Mutating a minibinder against a phage protein

Our target was a phage protein, with this sequence: MDKVTYRISINDFHTDPDKCRTLELDVDYPTKEEAAAAGWAIVEAFALIHGLGYENQGDRFMAFYQGGENDGLGALTIEVYDSNGQPAEL

We started from this minibinder: NNMTPKQKTVIQVFELFMEYIIESFMKKFNLDKEDNEDLIDEVKEFGKEKVKKEAKKMDDDDDDDIVKILFKASKKLAKFLSKVFAKNQ

Every structure and binding outcome here was a computed prediction, and none was measured.

In the first round, the binder received F71→V, which placed it above the starting design in predicted binding. On the binder's third helix, phenylalanine had rested against the target's L48 and I49. Valine kept both and also reached A45, so the compact side chain may have nestled more closely against this target helix. We carried it forward as the template, meaning the best design so far, on which new mutations were made.

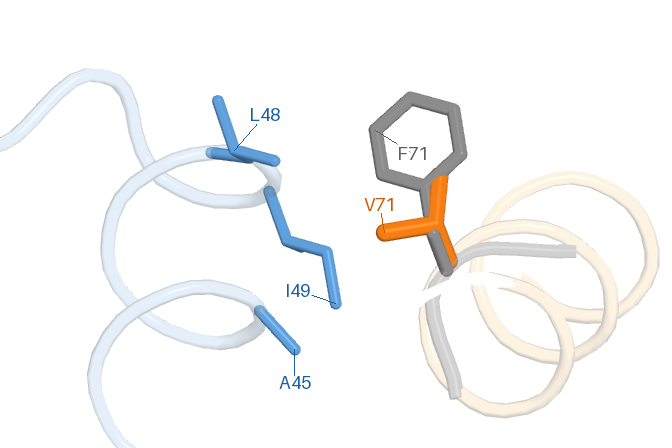
F71→V beside target A45, L48 and I49, with the old side chain in gray, the new one in orange and target residues in blue. Only one of the repeated predictions is pictured each time, with dashes for its possible hydrogen bonds; the discussion ignores those that don't recur across predictions.

Round two paired F17→M with V71→L, and the predicted consequence was greatly weakened binding. On the binder's first helix, F17 had lain against target I42, A45, F46 and I49. Methionine let go of I42, while leucine at 71 gave up target A45. Either loss could have loosened the hydrophobic packing, and we kept neither mutation.

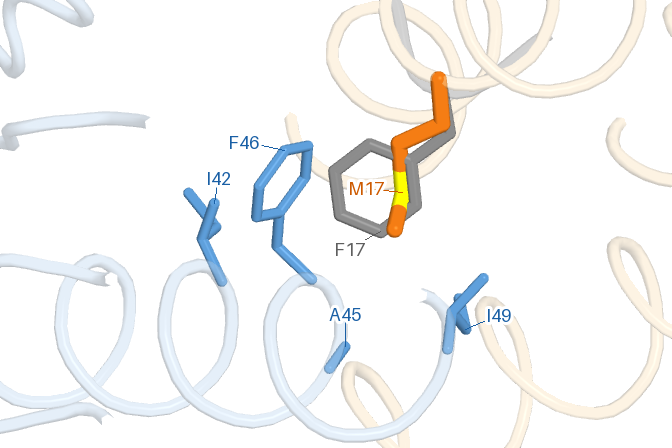
F17→M beside target I42, A45, F46 and I49.

With Q12→M, in round three, the binder was expected to bind less strongly than the template. This first-helix glutamine had made a hydrogen bond to the backbone of target D26. Methionine touched D26 and added target L25, but lost that bond, and the extra packing apparently did not make up for it. Glutamine stayed.

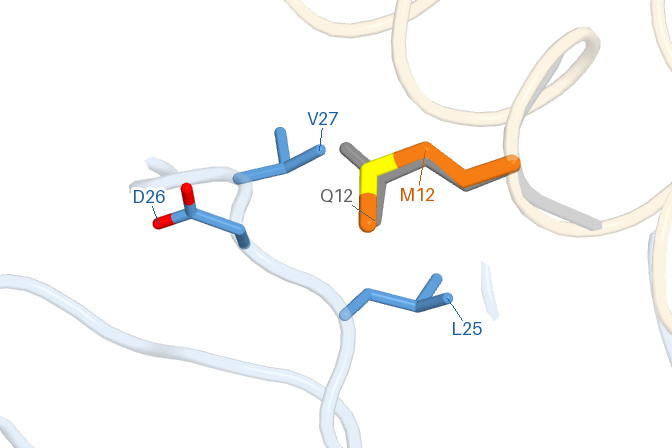
Q12→M beside target L25, D26 and V27.

The K33→E variant of round four was predicted to bind about as well as the template. At this position on the binder's second helix, neither lysine nor glutamate made lasting contact with the target, which probably explains why reversing the charge mattered so little. The template was unchanged.

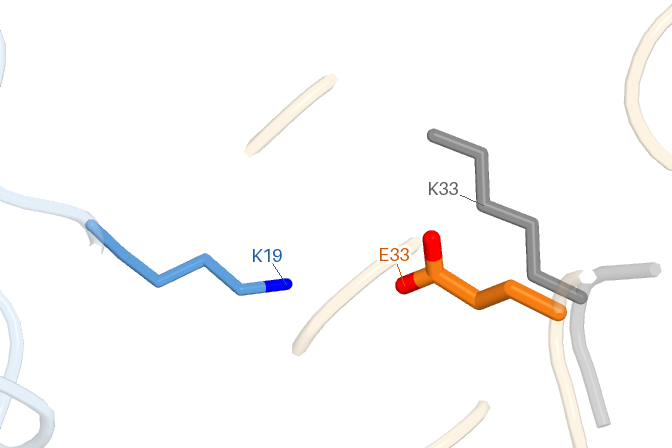
K33→E, shown with target K19.

Introduced in round five, F17→V loosened the modelled binding. Of the target residues that the ring had covered, valine reached only I49. Nearby, binder L16 lost target L23, and binder V71 lost target A45 and I49. Because this mutation came alone, it gave us clearer evidence about position 17: the large ring seemed both to span the hydrophobic patch and to support its neighbours' packing. We retained F17.

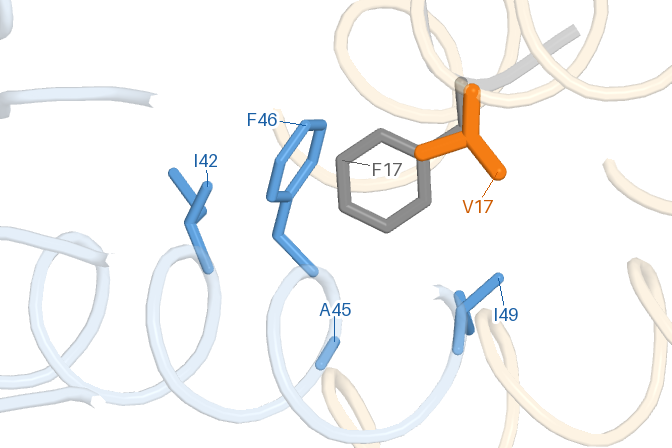
F17→V beside target I42, A45, F46 and I49.

Round six brought V67→T, which the calculation placed about level with the template. From the binder's third helix, valine had touched target A41, E44 and A45. Threonine, similar in shape but carrying a hydroxyl, sat against E44 and A45 and formed hydrogen bonds to E44 and the backbone of A41. Those bonds may only have repaid the cost of taking the hydroxyl out of water. Valine remained.

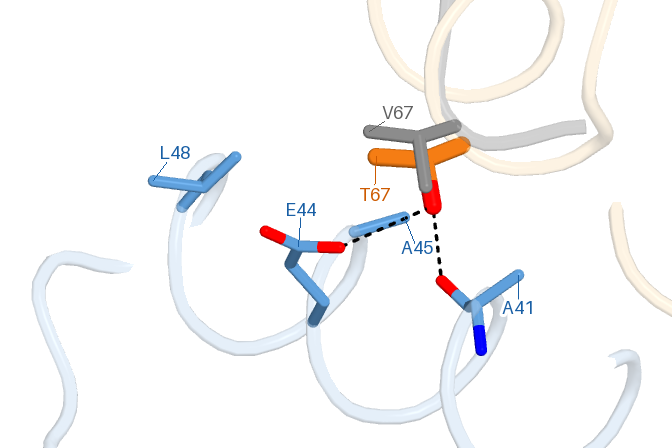
V67→T beside target A41, E44, A45 and L48.

In round seven, I21→L came with L70→R, and predicted binding weakened sharply. Binder I21, on the first helix, had only grazed target H50, while L70, on the third, had leaned on target A45. The variant could not be placed reliably on the target, so we had no new contacts to read. Putting a long, charged arginine into a nonpolar contact was a plausible cause, but we could not separate it from the change at 21. Both were dropped.

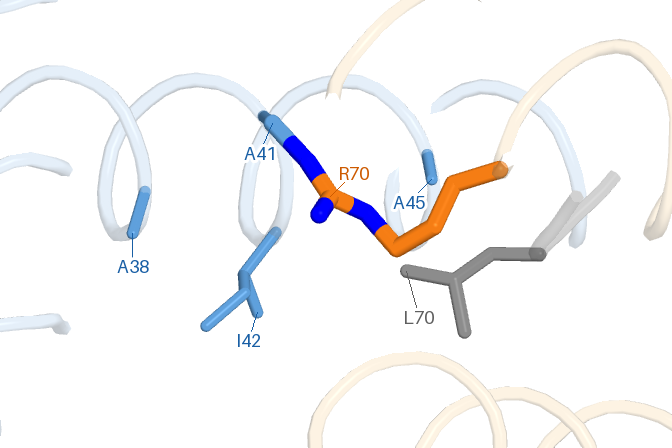
L70→R, shown with target A38, A41, I42 and A45.

Given V67→S in round eight, the binder was expected to hold the target about as strongly as before. Serine stayed against target A41 and made a hydrogen bond to E44, but no longer reached A45. Together with threonine, it suggested that this site accepted small polar side chains without rewarding them. The template again kept valine.

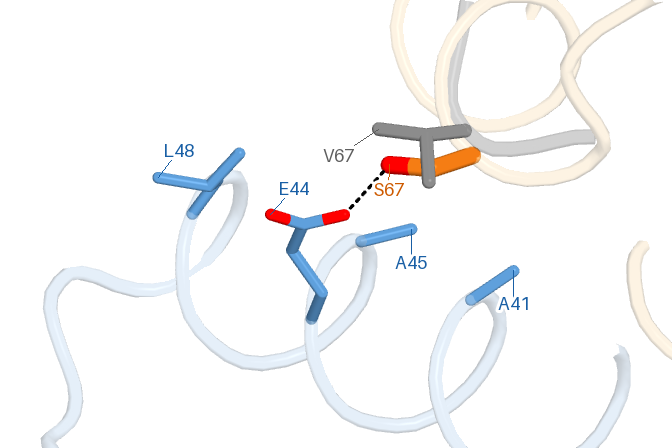
V67→S beside target A41, E44, A45 and L48.

Round nine's variant, carrying Q12→E and I21→V, was predicted to bind less tightly than the template. Glutamate preserved the hydrogen bond to the backbone of target D26, but set a negative charge beside that aspartate. Valine at 21 lost the faint touch on target H50, and binder L16 came away from target I10. Charge repulsion may have contributed, as may the thinner packing, and we set the pair aside.

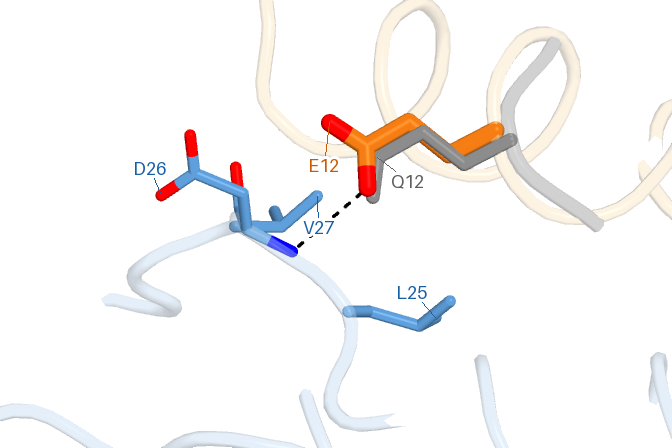
Q12→E beside target L25, D26 and V27.

Built into the template in round ten, Q12→L and F17→L greatly loosened the computed binding. Leucine at 12 still touched target D26, but its side chain had no way to form the hydrogen bond. Leucine at 17 held only target F46, losing I42, A45 and I49. Both losses echoed the earlier single mutations at these positions, although their shares here were unknown. Neither leucine was kept.

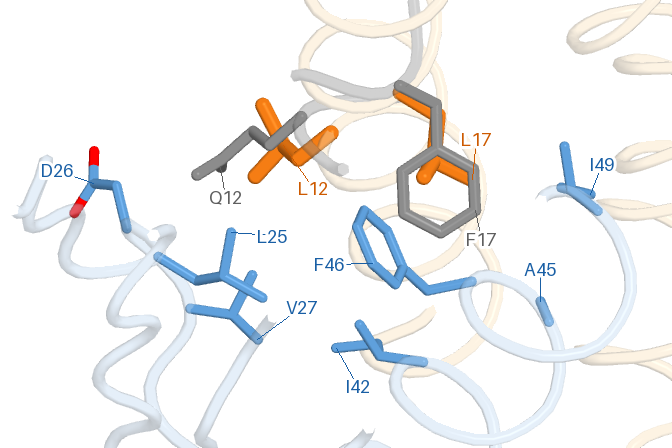
F17→L and Q12→L with target L25, D26, V27, I42, A45, F46 and I49.

Round eleven combined P5→V and V13→M, and the prediction placed them below the template. Both first-helix positions extended their reach: valine added target V27 to Y29, and methionine added target I10 to L25 and I42. Binder E19 even gained a salt bridge to target R21. Binder L16 did lose I10, perhaps crowded out by methionine, but the contacts did not clearly explain the decline. The template stood.

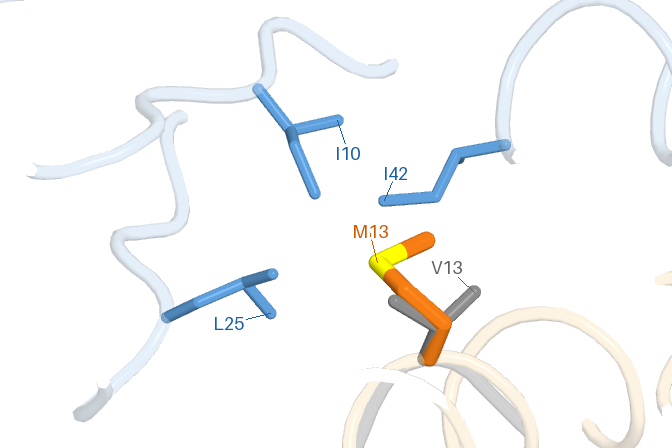
V13→M beside target I10, L25 and I42.

For E49→K, in round twelve, the predicted result was essentially preserved binding. This was another charge reversal on the binder's second helix, and neither side chain engaged the target steadily. Some contacts shifted elsewhere, with binder Y20 trading target D12 for H50 and binder L16 leaving target L23, to no evident net effect. We left E49 in place.

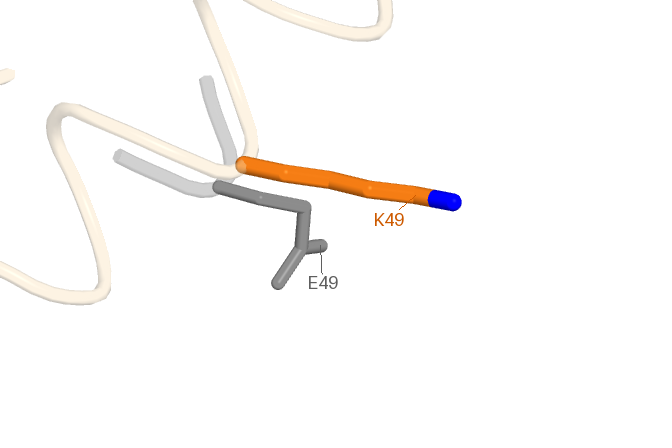
E49→K on the binder, with no target residue near enough to draw.

With K27→D, in round thirteen, the binder was expected to bind roughly as strongly as the template. The first-helix lysine had only brushed target T15, and the shorter aspartate had no stable partner on the target. New hydrogen bonds appeared from binder Y20 to target Y65 and from binder E23 to target H14, yet brought no clear benefit. The mutation was not carried forward.

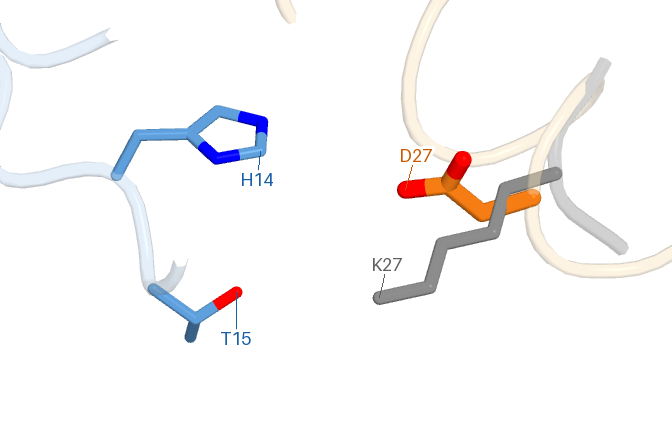
K27→D, shown with target H14 and T15.

The variant of round fourteen, with P5→K and Y20→I, was predicted to bind more tightly than the template. Near the start of the binder's first helix, proline had rested on target Y29, whereas lysine lay along V27, D28 and P30. Its positive charge may have suited the acidic D28, though no salt bridge was seen. Farther along that helix, isoleucine touched target D12, H14 and F46, just as tyrosine had in the template, so those contacts did not require an aromatic ring.

Elsewhere, binder L16 gained target R21, while binder T9 and V71 lost their packing against target I42 and I49, respectively. Neither mutation was tried alone, so the credit belonged to the pair, and both entered the template.

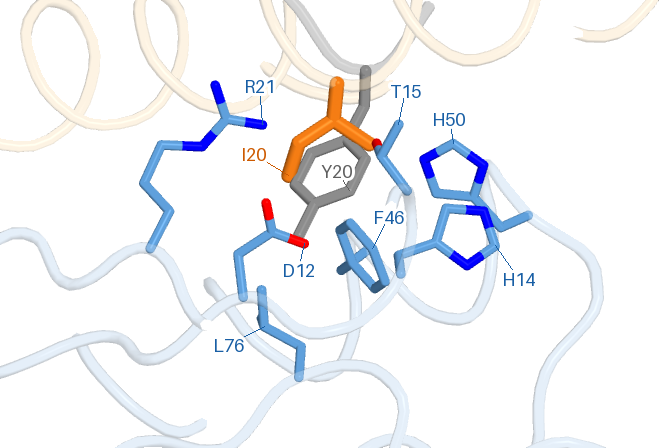
Y20→I among target D12, H14, T15, R21, F46, H50 and L76.

Added to this new template in round fifteen, D63→Y and D64→K left modelled binding about the same. On the binder's third helix, D63 had scarcely reached target A37 and A41. Tyrosine spread over target Y29, E34, A37 and A38 and made a hydrogen bond to E34, while position 64 had no lasting contact before or after. Binder I66 lost target A38, which may have offset some of the gain. We adopted neither mutation.

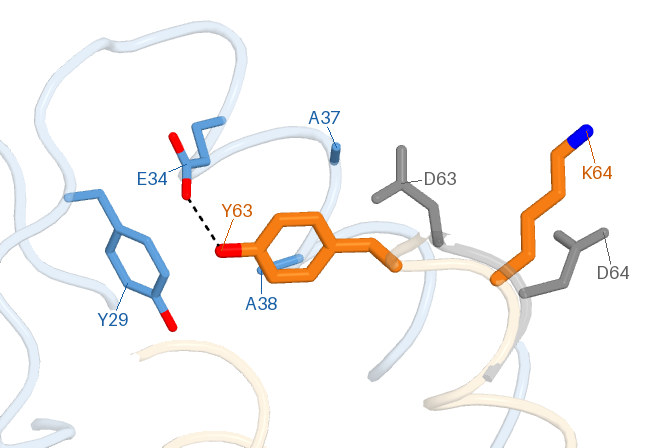
D63→Y and D64→K with target Y29, E34, A37 and A38.

Round sixteen made E23→D, which came out about level with the template in predicted binding. The first-helix glutamate had formed a salt bridge with target R21 and a hydrogen bond with target T15. The shorter aspartate lost the hydrogen bond, but kept the salt bridge and still touched T15, suggesting that either acid could serve here. Glutamate stayed.

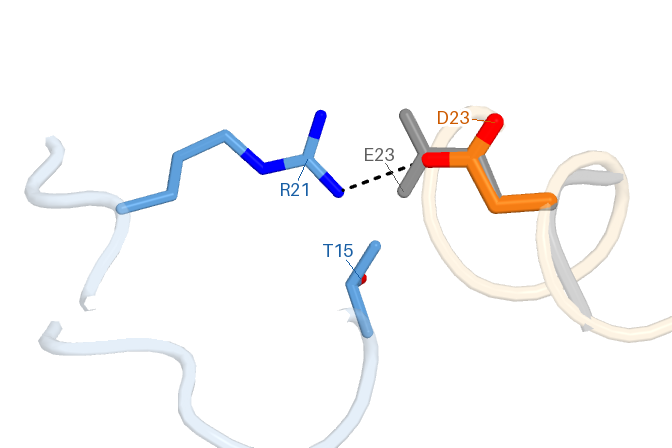
E23→D beside target T15 and R21.

The best design overall was therefore the template from round fourteen, carrying P5→K, Y20→I and F71→V. It was predicted to bind far better than the starting design, and its interface was modelled with confidence.

Its sequence was: NNMTKKQKTVIQVFELFMEIIIESFMKKFNLDKEDNEDLIDEVKEFGKEKVKKEAKKMDDDDDDDIVKILVKASKKLAKFLSKVFAKNQ

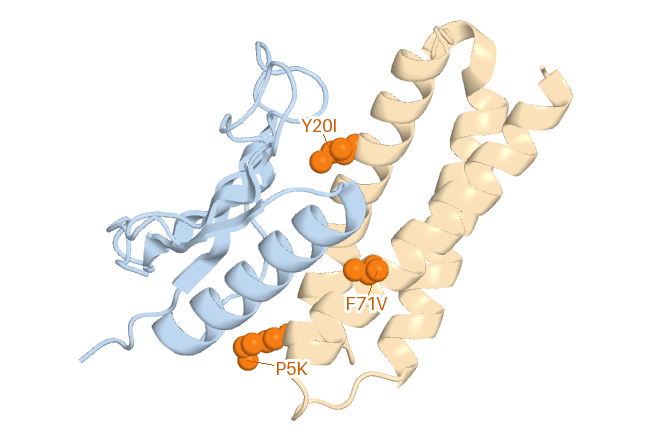
The final complex, with the target in pale blue, the binder in pale orange and the side chains changed from the start as orange spheres.

So what did this target want from a binder? The predictions favored hydrophobic packing from the binder's first and third helices onto the target helix bearing I42, A45, F46, L48 and I49. That meant a large phenylalanine at binder position 17 and a compact valine at 71. Binder V13, L16, I66 and L70 supplied further nonpolar contacts, though none was mutated alone. Around this core, the predictions favored a neutral glutamine at binder position 12, bonded to the backbone of target D26, and lysine at 5 together with isoleucine at 20. Either acid at binder position 23 could pair with target R21, and valine, threonine and serine served about equally at 67.

The predictions argued against shrinking binder F17 or giving up the hydrogen bond from Q12. Less certainly, because the mutations came in pairs, they also argued against an acid beside target D26 and an arginine at binder position 70. Charge reversals away from the interface offered no predicted gain, and additional contacts alone were no assurance of one.